# Mutations in a nanobody directed at a Pseudomonas barstar family protein

The site on this target, a barstar family protein from Pseudomonas, is a largely helical surface where aspartates lie among tryptophans and leucines. A binder must cover nonpolar side chains while accommodating the charges beside them, which are costly to shield from water. The binder here is a 113-residue nanobody (VHH).

Target sequence, possibly one domain of the protein: MDNLLAMHLLADKHRCGVFRVHQESQPAPSPLILLKPLSPERLDHDGLLDALAKALDFPAYFGRNWDAAWDCLTELSWPGDQLLVLSLSIDVETSHDAGDLRLFFDLINDACDYWAQRGRGLCLLVTSEPCDQPVLEKLPWLA

Starting nanobody: QVQLVESGGGLVQPGRSLRLSCAASGYTISNRRMAWYRQAPGKQRELVASISSYGDTDYADSVKGRFTISRDNGKNTVYLQMNSLKPEDTAVYYCNVMWRSYWGQGTQVTVSS

A model of the two together, with the target as the first chain:
């Protein structure tokens, strides 16, 4: 994701969402991009929620479930002139639960919609190795 | 007070169809992902289908191609069209506002010869 694409997403926040990106198109911090990398130890319920909580500084009372994560995702605060960008790299060697990943992508997509309706841009960018993993087939590519 | 009321269940023969409805009151569902779950006796509740606020759908592999989730935001209602019903579809069906603990009492679907 470059600054031009970030400017376009900030101008039309309903285009924000969960996307696949190629290695060469990975995001970097900039005046327009607030980057929060996710570093889950496992790609399952607990691993994804712990990574999200760490990256976004969820409060200590975070209940470590999908409902609690939704509450925290809808209470975020960041500068309105920045696109909040989460990044996730999926390695074929990393253990994963396909059902949990699908729920996670739905959770984040719903949060993106929530914030777009409130004039804020949130995205999740997913890079994978290999790039054609079945769990990612429903995610659109970010150009 | 948030209420979700499921209806449309019943006893049907294999291969037949049912349409479930979920009417919400005390809560506007138009901006929320809605879901249908089911629970067979002695089993865990499982996700059957979900629909985003924009109409994007997802289905459990066991029902894909046979079931269709839809919504009518003007009526604050979610539907589940269930075609080609099988005995293994027998369960209590619940609607849910995803990421919330708002559940209805469920509607029984029984598929038997």
């Amino acid at each position: 994701m470059d600054n031009l694409l970030a400017m376009h997403l900030l101008a039309d926040k309903h285009r924000c969402g969960v996307f696949r990106v190629h290695q060469e198109s990975q995001p970097a911090p900039s005046p327009l991009i607030l980057l929060k990398p996710l570093s889950p130890e496992r790609l399952d319920h607990d691993g994804l929620l712990d990574a999200l909580a760490k990256a976004l500084d969820f409060p200590a009372y975070f209940g470590r479930n999908w409902d609690a994560a939704w509450d925290c995702l809808t209470e975020l605060s960041w500068p309105g002139d920045q696109l909040l960008v989460l990044s996730l790299s999926i390695d074929v060697e990393t253990s994963h639960d396909a059902g949990d990943l699908r729920l996670f992508f739905d959770l984040i997509n719903d949060a993106c919609d929530y914030w777009a309706q409130r004039g804020r841009g949130l995205c999740l960018l997913v890079t994978s190795e290999p790039c054609d993993q079945p769990v990612l087939e429903k995610l659109p590519w970010l150009a | 007070q948030v209420q979700l009321v499921e209806s449309g269940g019943g006893l049907v023969q294999p291969g037949r169809s049912l349409r479930l409805s979920c009417a919400a009151s005390g809560y506007t569902i138009s901006n929320r992902r809605m879901a249908w779950y089911r629970q067979a006796p002695g089993k865990q509740r499982e996700l059957v289908a979900s629909i985003s606020s924009y109409g994007d759908t997802d289905y459990a592999d066991s029902v894909k191609g046979r079931f269709t989730i839809s919504r009518d935001n003007g009526k604050n209602t979610v539907y589940l069209q269930m075609n080609s019903l099988k005995p293994e579809d027998t369960a209590v069906y619940y609607c849910n506002v995803m990421w919330r603990s708002y559940w209805g009492q469920g509607t029984q679907v029984t598929v038997s010869s």

Structures and effects alike are computed rather than measured, with each effect inferred by comparing predicted interfaces. Each design is made from, and compared with, the best one so far, called the template. Mutations are always in the binder, and numbering is sequential along each chain, not by an antibody scheme.

## 1. D58E + W99F

In CDR2, D58 forms a salt bridge with target K138 and lies near the like-charged D106. In CDR3, W99 rests against target W66, W70, L103, D106 and L107 and hydrogen-bonds to D110. The pair of mutations is predicted to reduce binding, and the variant has no reliable placement. Phenylalanine is smaller and cannot donate a hydrogen bond, but the longer acid at 58 may also contribute.

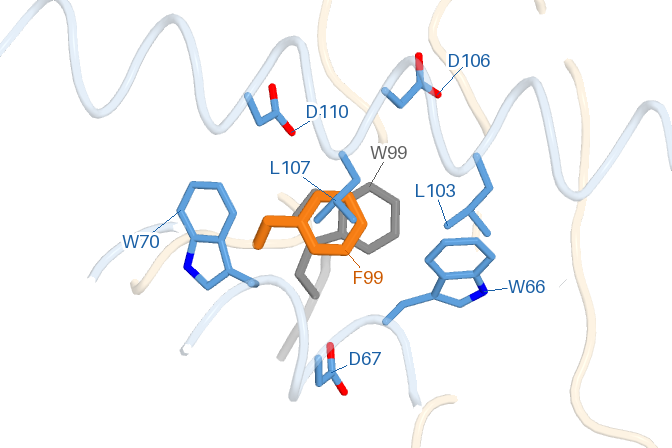
W99F beside target W66, W70, L103, L107 and D110, with the old side chain gray, the new one orange and target residues blue. Each close-up shows one of several predicted models, with close polar atoms joined by dashes; only those that persist from model to model count as bonds in the text.

## 2. R33N + W99A

R33, in CDR1, lies against target D106 and D110 and forms salt bridges with both, while W99 covers the neighboring nonpolar patch. After these mutations the binder is predicted to bind more loosely, and its position is uncertain. Losing either the positive charge or the large ring could be responsible.

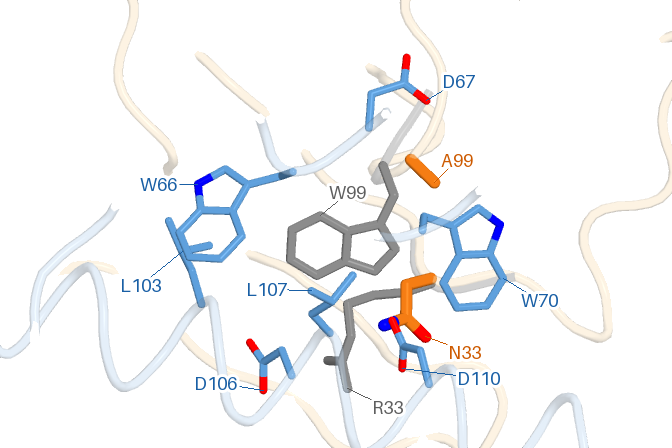
R33N + W99A laid onto the template's pose, near target W66, W70, D106 and D110.

## 3. Y54F

Y54, in CDR2, only grazes target D113. For Y54F, we would expect weaker binding than the template's. No dependable pose emerges, and so marginal a contact does not explain why.

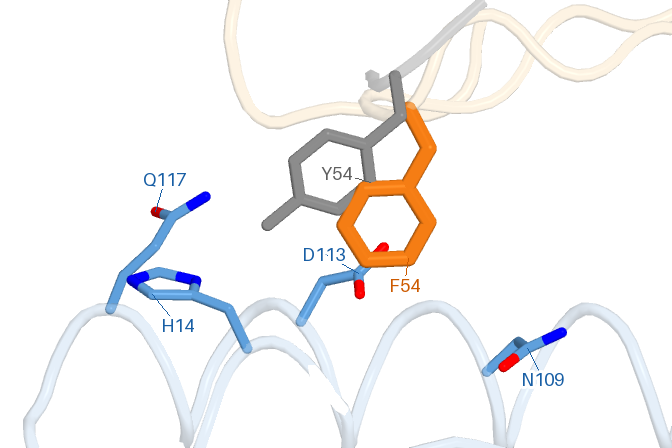
Y54F laid onto the template's pose, with target H14, N109, D113 and Q117.

## 4. T57I

T57, also in CDR2, hydrogen-bonds through its backbone to target K138. Once T57I is made, the modelled interaction is undermined and the binder cannot be placed with assurance. Isoleucine retains the backbone groups, so the effect may be indirect, perhaps through local conformation.

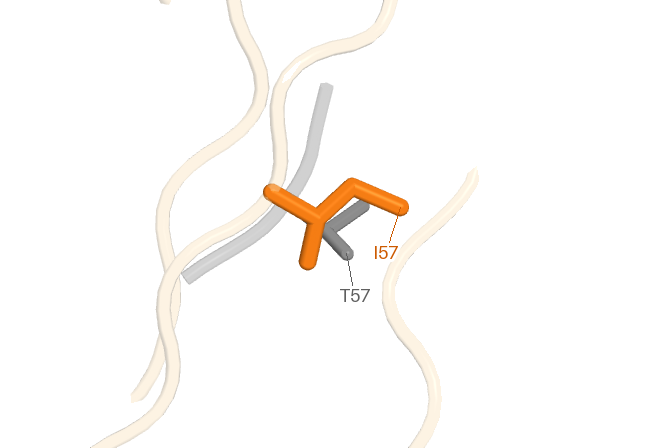
T57I laid onto the template's pose, with no target residue near enough to be drawn.

## 5. R33H

This mutation alters only the arginine that pairs with target D106 and D110. Binding is expected to decrease relative to the template, and the pose is unresolved. Histidine is shorter and mostly neutral, so it probably cannot satisfy the two carboxylates.

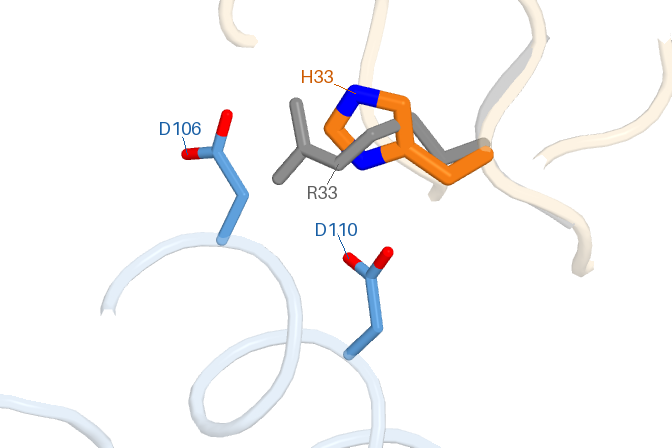
R33H laid onto the template's pose, beside target D106 and D110.

## 6. S101Y

S101, in CDR3, hydrogen-bonds to target D67. After S101Y, the predicted affinity is about the same, and the template is kept. The tyrosine leans against D67 in place of the hydrogen bond, suggesting that the two contacts are of similar, perhaps small, value.

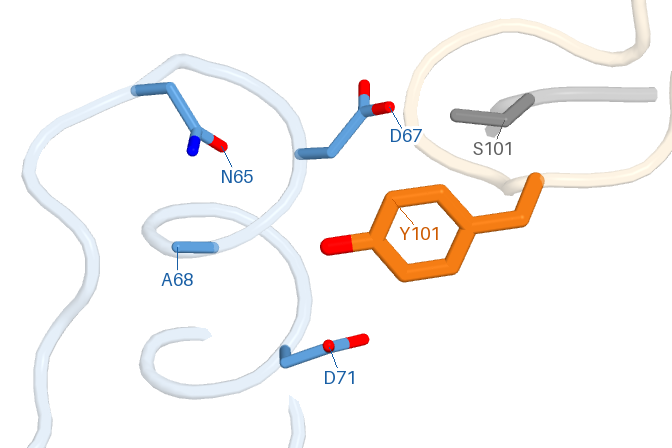
S101Y with target N65, D67, A68 and D71.

## 7. R33Y

Tyrosine replaces the arginine that bridges to target D106 and D110. The predicted effect is to reduce binding, and no trustworthy arrangement is found. Tyrosine offers bulk and a hydrogen-bond donor but no positive charge, the likely shortcoming of all three replacements at this position.

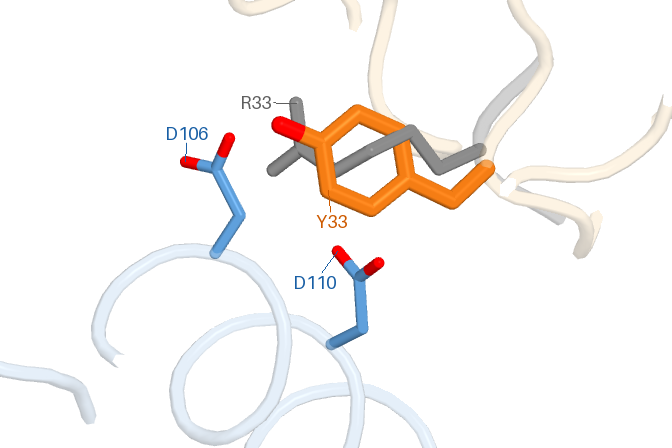
R33Y laid onto the template's pose, beside target D106 and D110.

## 8. S53N

S53, in CDR2, makes a glancing contact with target D113. After S53N the binder is predicted to bind more tightly, and this design becomes the template. The asparagine itself still only brushes D113, but its neighbor Y54 gains a hydrogen bond to that aspartate. The benefit may therefore come from a small adjustment of the loop.

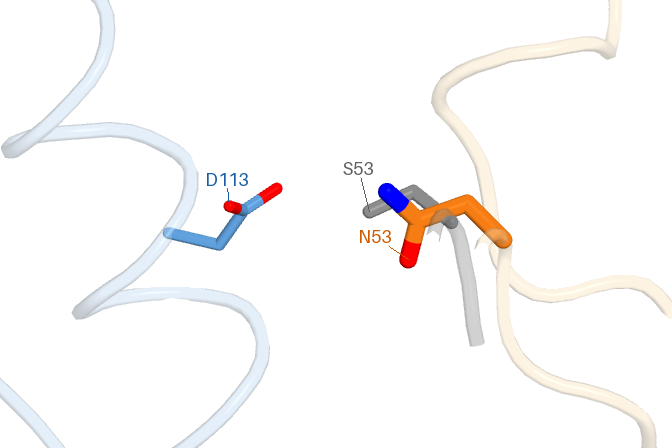
S53N beside target D113.

## 9. N31Y + W99T

N31, in CDR1, lightly contacts target Q117. W99 now lies against D110 as well as hydrogen-bonding to it, and keeps its other partners. For this variant we would expect much weaker binding than the template's, and it has no settled pose. Threonine is probably too small to cover the nonpolar patch, although the effect of N31Y cannot be separated out.

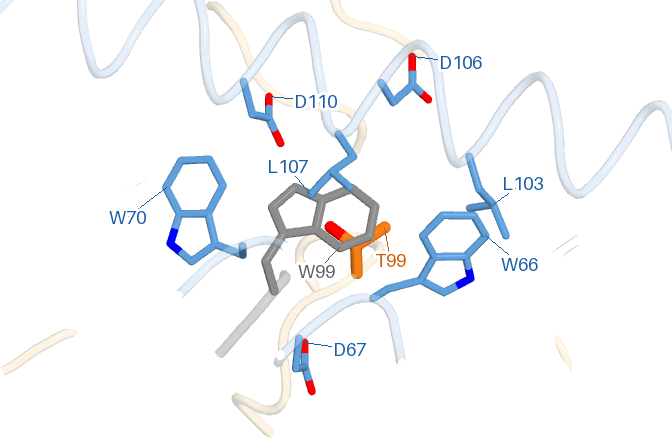
W99T with target W66, W70, L103, L107 and D110.

## 10. Y54F

In the template containing N53, Y54 both rests on target D113 and hydrogen-bonds to it. Once Y54F is made, the computed interaction is severely undermined, with no reliable placement. The missing hydroxyl is a tempting explanation, but the same mutation fared poorly in design 3, before that bond appeared. A wholly nonpolar ring may instead be poorly suited to this polar setting.

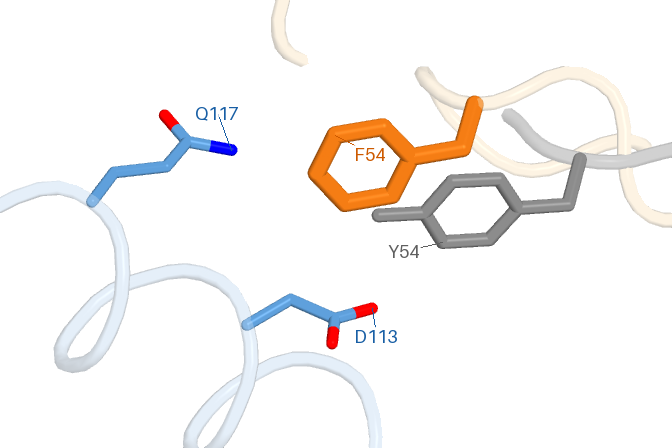
Y54F near target D113 and Q117.

## 11. M98L

M98, which precedes W99 in CDR3, has only slight contact with target L103. With M98L, binding is expected to decrease sharply, and the pose is uncertain. The contact does not account for so large an effect; possibly the branched leucine disturbs the loop that presents W99.

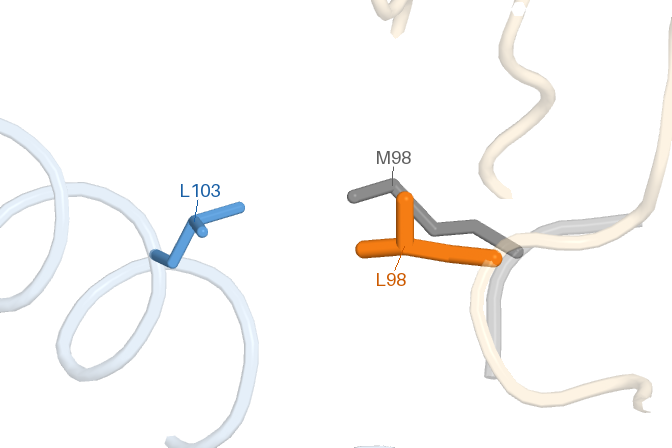
M98L laid onto the template's pose, near target L103.

## 12. W99F

Here the tryptophan spanning target W66, W70, L103, D106, L107 and D110 is mutated alone. After W99F, the predicted affinity is much lower, and the binder has no well-defined position. An aromatic ring is evidently not enough. The indole's larger surface, its NH donor, or both are likely needed.

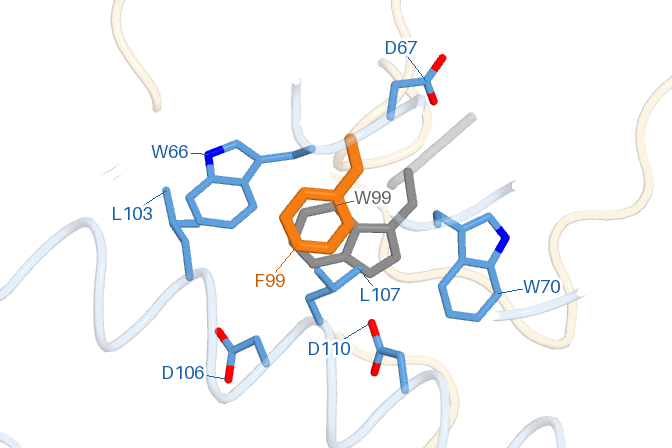
W99F among target W66, W70, L103, D106, L107 and D110.

## 13. Y54P

Proline replaces the tyrosine that lies against and hydrogen-bonds to target D113. The predicted effect is to improve binding, and Y54P is carried forward. P54 makes no persistent contact with the target, so the hydrogen bond is dispensable. Proline may favor a suitable CDR2 turn, or removing the bulky ring may let the loop settle more easily.

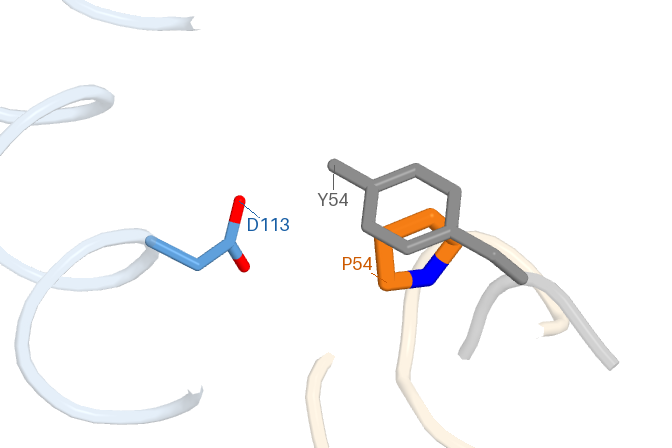
Y54P near target D113.

## 14. R100T

R100, in CDR3, forms a salt bridge with target D71. After R100T the binder is expected to bind more tightly, and the template is updated. T100 merely skims D67, while binder R32 in CDR1 regains a contact with target W70 that it had in the starting design. The salt bridge may have been worth little, with the shorter side chain allowing a better fit nearby.

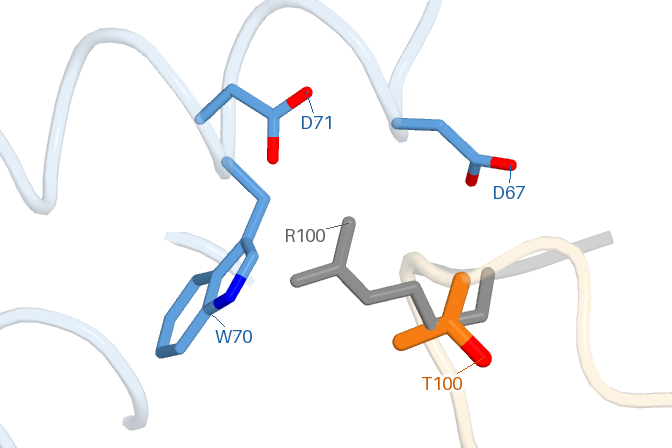
R100T with target D67, W70 and D71.

## 15. S101Q

In the current template, S101 is only marginally in contact with target D67. For S101Q, we would expect binding on par with the template's, so the serine stays. Glutamine hydrogen-bonds to D67 without apparent benefit, perhaps because water satisfies these groups equally well.

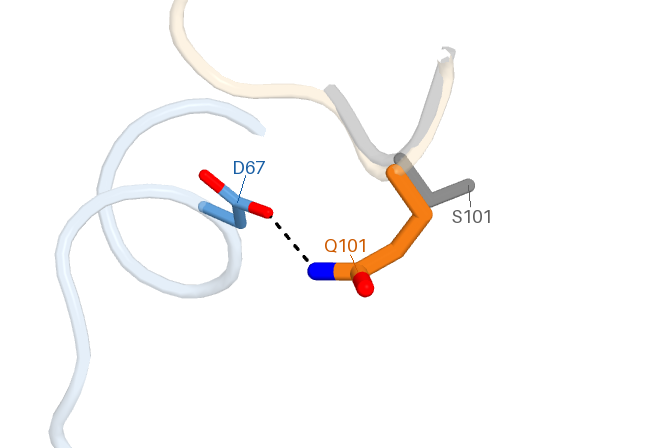
S101Q beside target D67.

## 16. T100D

T100 sits at the fringe of target D67. Once T100D is made, the modelled interaction is weakened. The new carboxylate lies close to target D71, making charge repulsion the likely cause. Position 100 thus appears able to give up a positive charge but not to accept a negative one.

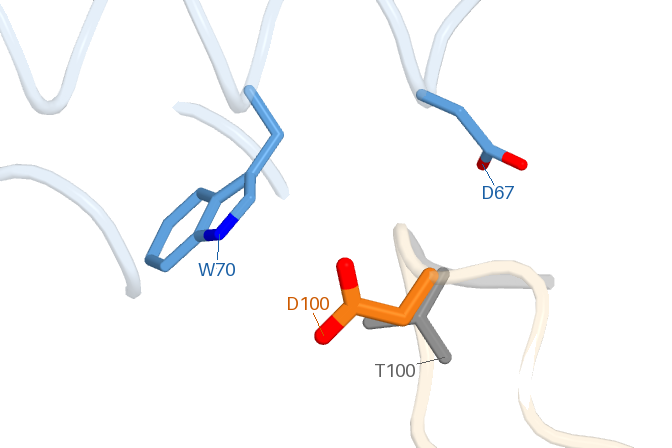
T100D with target D67 and W70.

## 17. W99F

In the template containing N53, P54 and T100, W99 keeps its contacts across the nonpolar patch and its hydrogen bond to target D110. With W99F, binding is expected to fall steeply, and again no credible pose is obtained. The gains elsewhere do not seem to lessen the dependence on tryptophan.

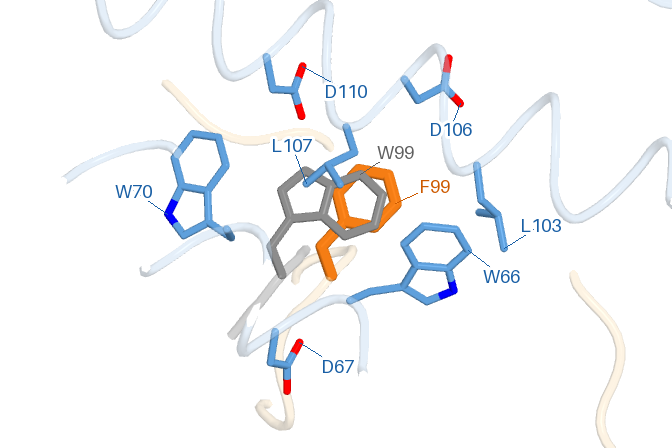
W99F with target W66, W70, L103, D106, L107 and D110.

## 18. S50H + P54A

Both residues are in CDR2, where S50 grazes target D106 and P54 at most brushes D113. After these mutations the predicted affinity is higher, and both are retained. H50 lightly contacts L103 and D106, while A54 has no lasting partner. Target R102 gains a salt bridge with binder D58 and loses one with binder D61, suggesting a small rearrangement. Neither mutation can be credited alone, but proline does not appear essential at 54.

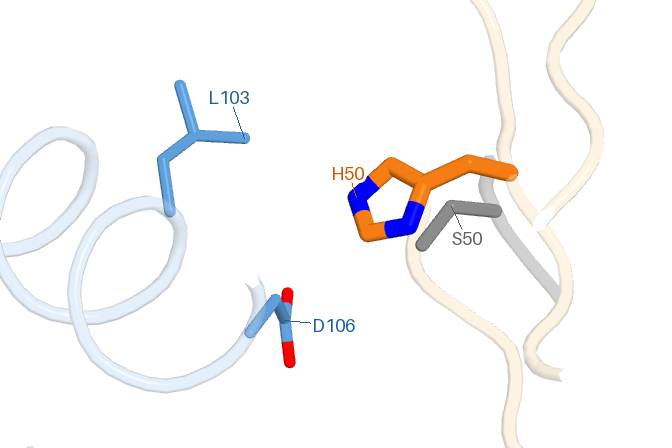
S50H with target L103 and D106.

## The final design and what the target favors

Design 18 is the best overall, with a confidently modelled interface and predicted binding far stronger than that of the starting nanobody. It differs from the start by S50H + S53N + Y54A + R100T.

Final nanobody: QVQLVESGGGLVQPGRSLRLSCAASGYTISNRRMAWYRQAPGKQRELVAHISNAGDTDYADSVKGRFTISRDNGKNTVYLQMNSLKPEDTAVYYCNVMWTSYWGQGTQVTVSS

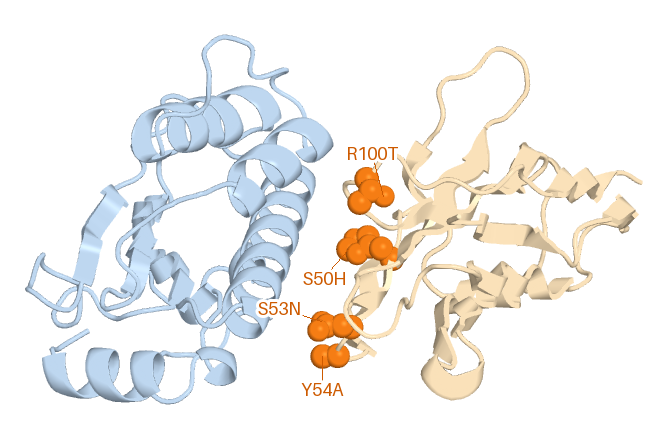
The final complex, with the target pale blue, the binder pale orange and the side chains that differ from the start as orange spheres.

The predictions favor two anchors on the binder. Tryptophan at 99 covers target W66, W70, L103 and L107 and hydrogen-bonds to D110, while arginine at 33 pairs with D106 and D110. Around them, binder N31 meets target Q117, R32 meets W70, and framework L47 meets L103. The backbone of binder T57 bonds to target K138, and D58 pairs with R102 despite lying near D106.

At the periphery, the modelled gains come mostly without strong new contacts from the mutated side chains. They favor asparagine at 53, proline or alanine at 54 (alanine tested only alongside H50), and the small, neutral threonine at 100. Position 101 accepts serine, tyrosine or glutamine about equally. The predictions argue against smaller residues at 99, uncharged residues at 33, phenylalanine at 54 and an acid at 100, and against the seemingly mild T57I and M98L.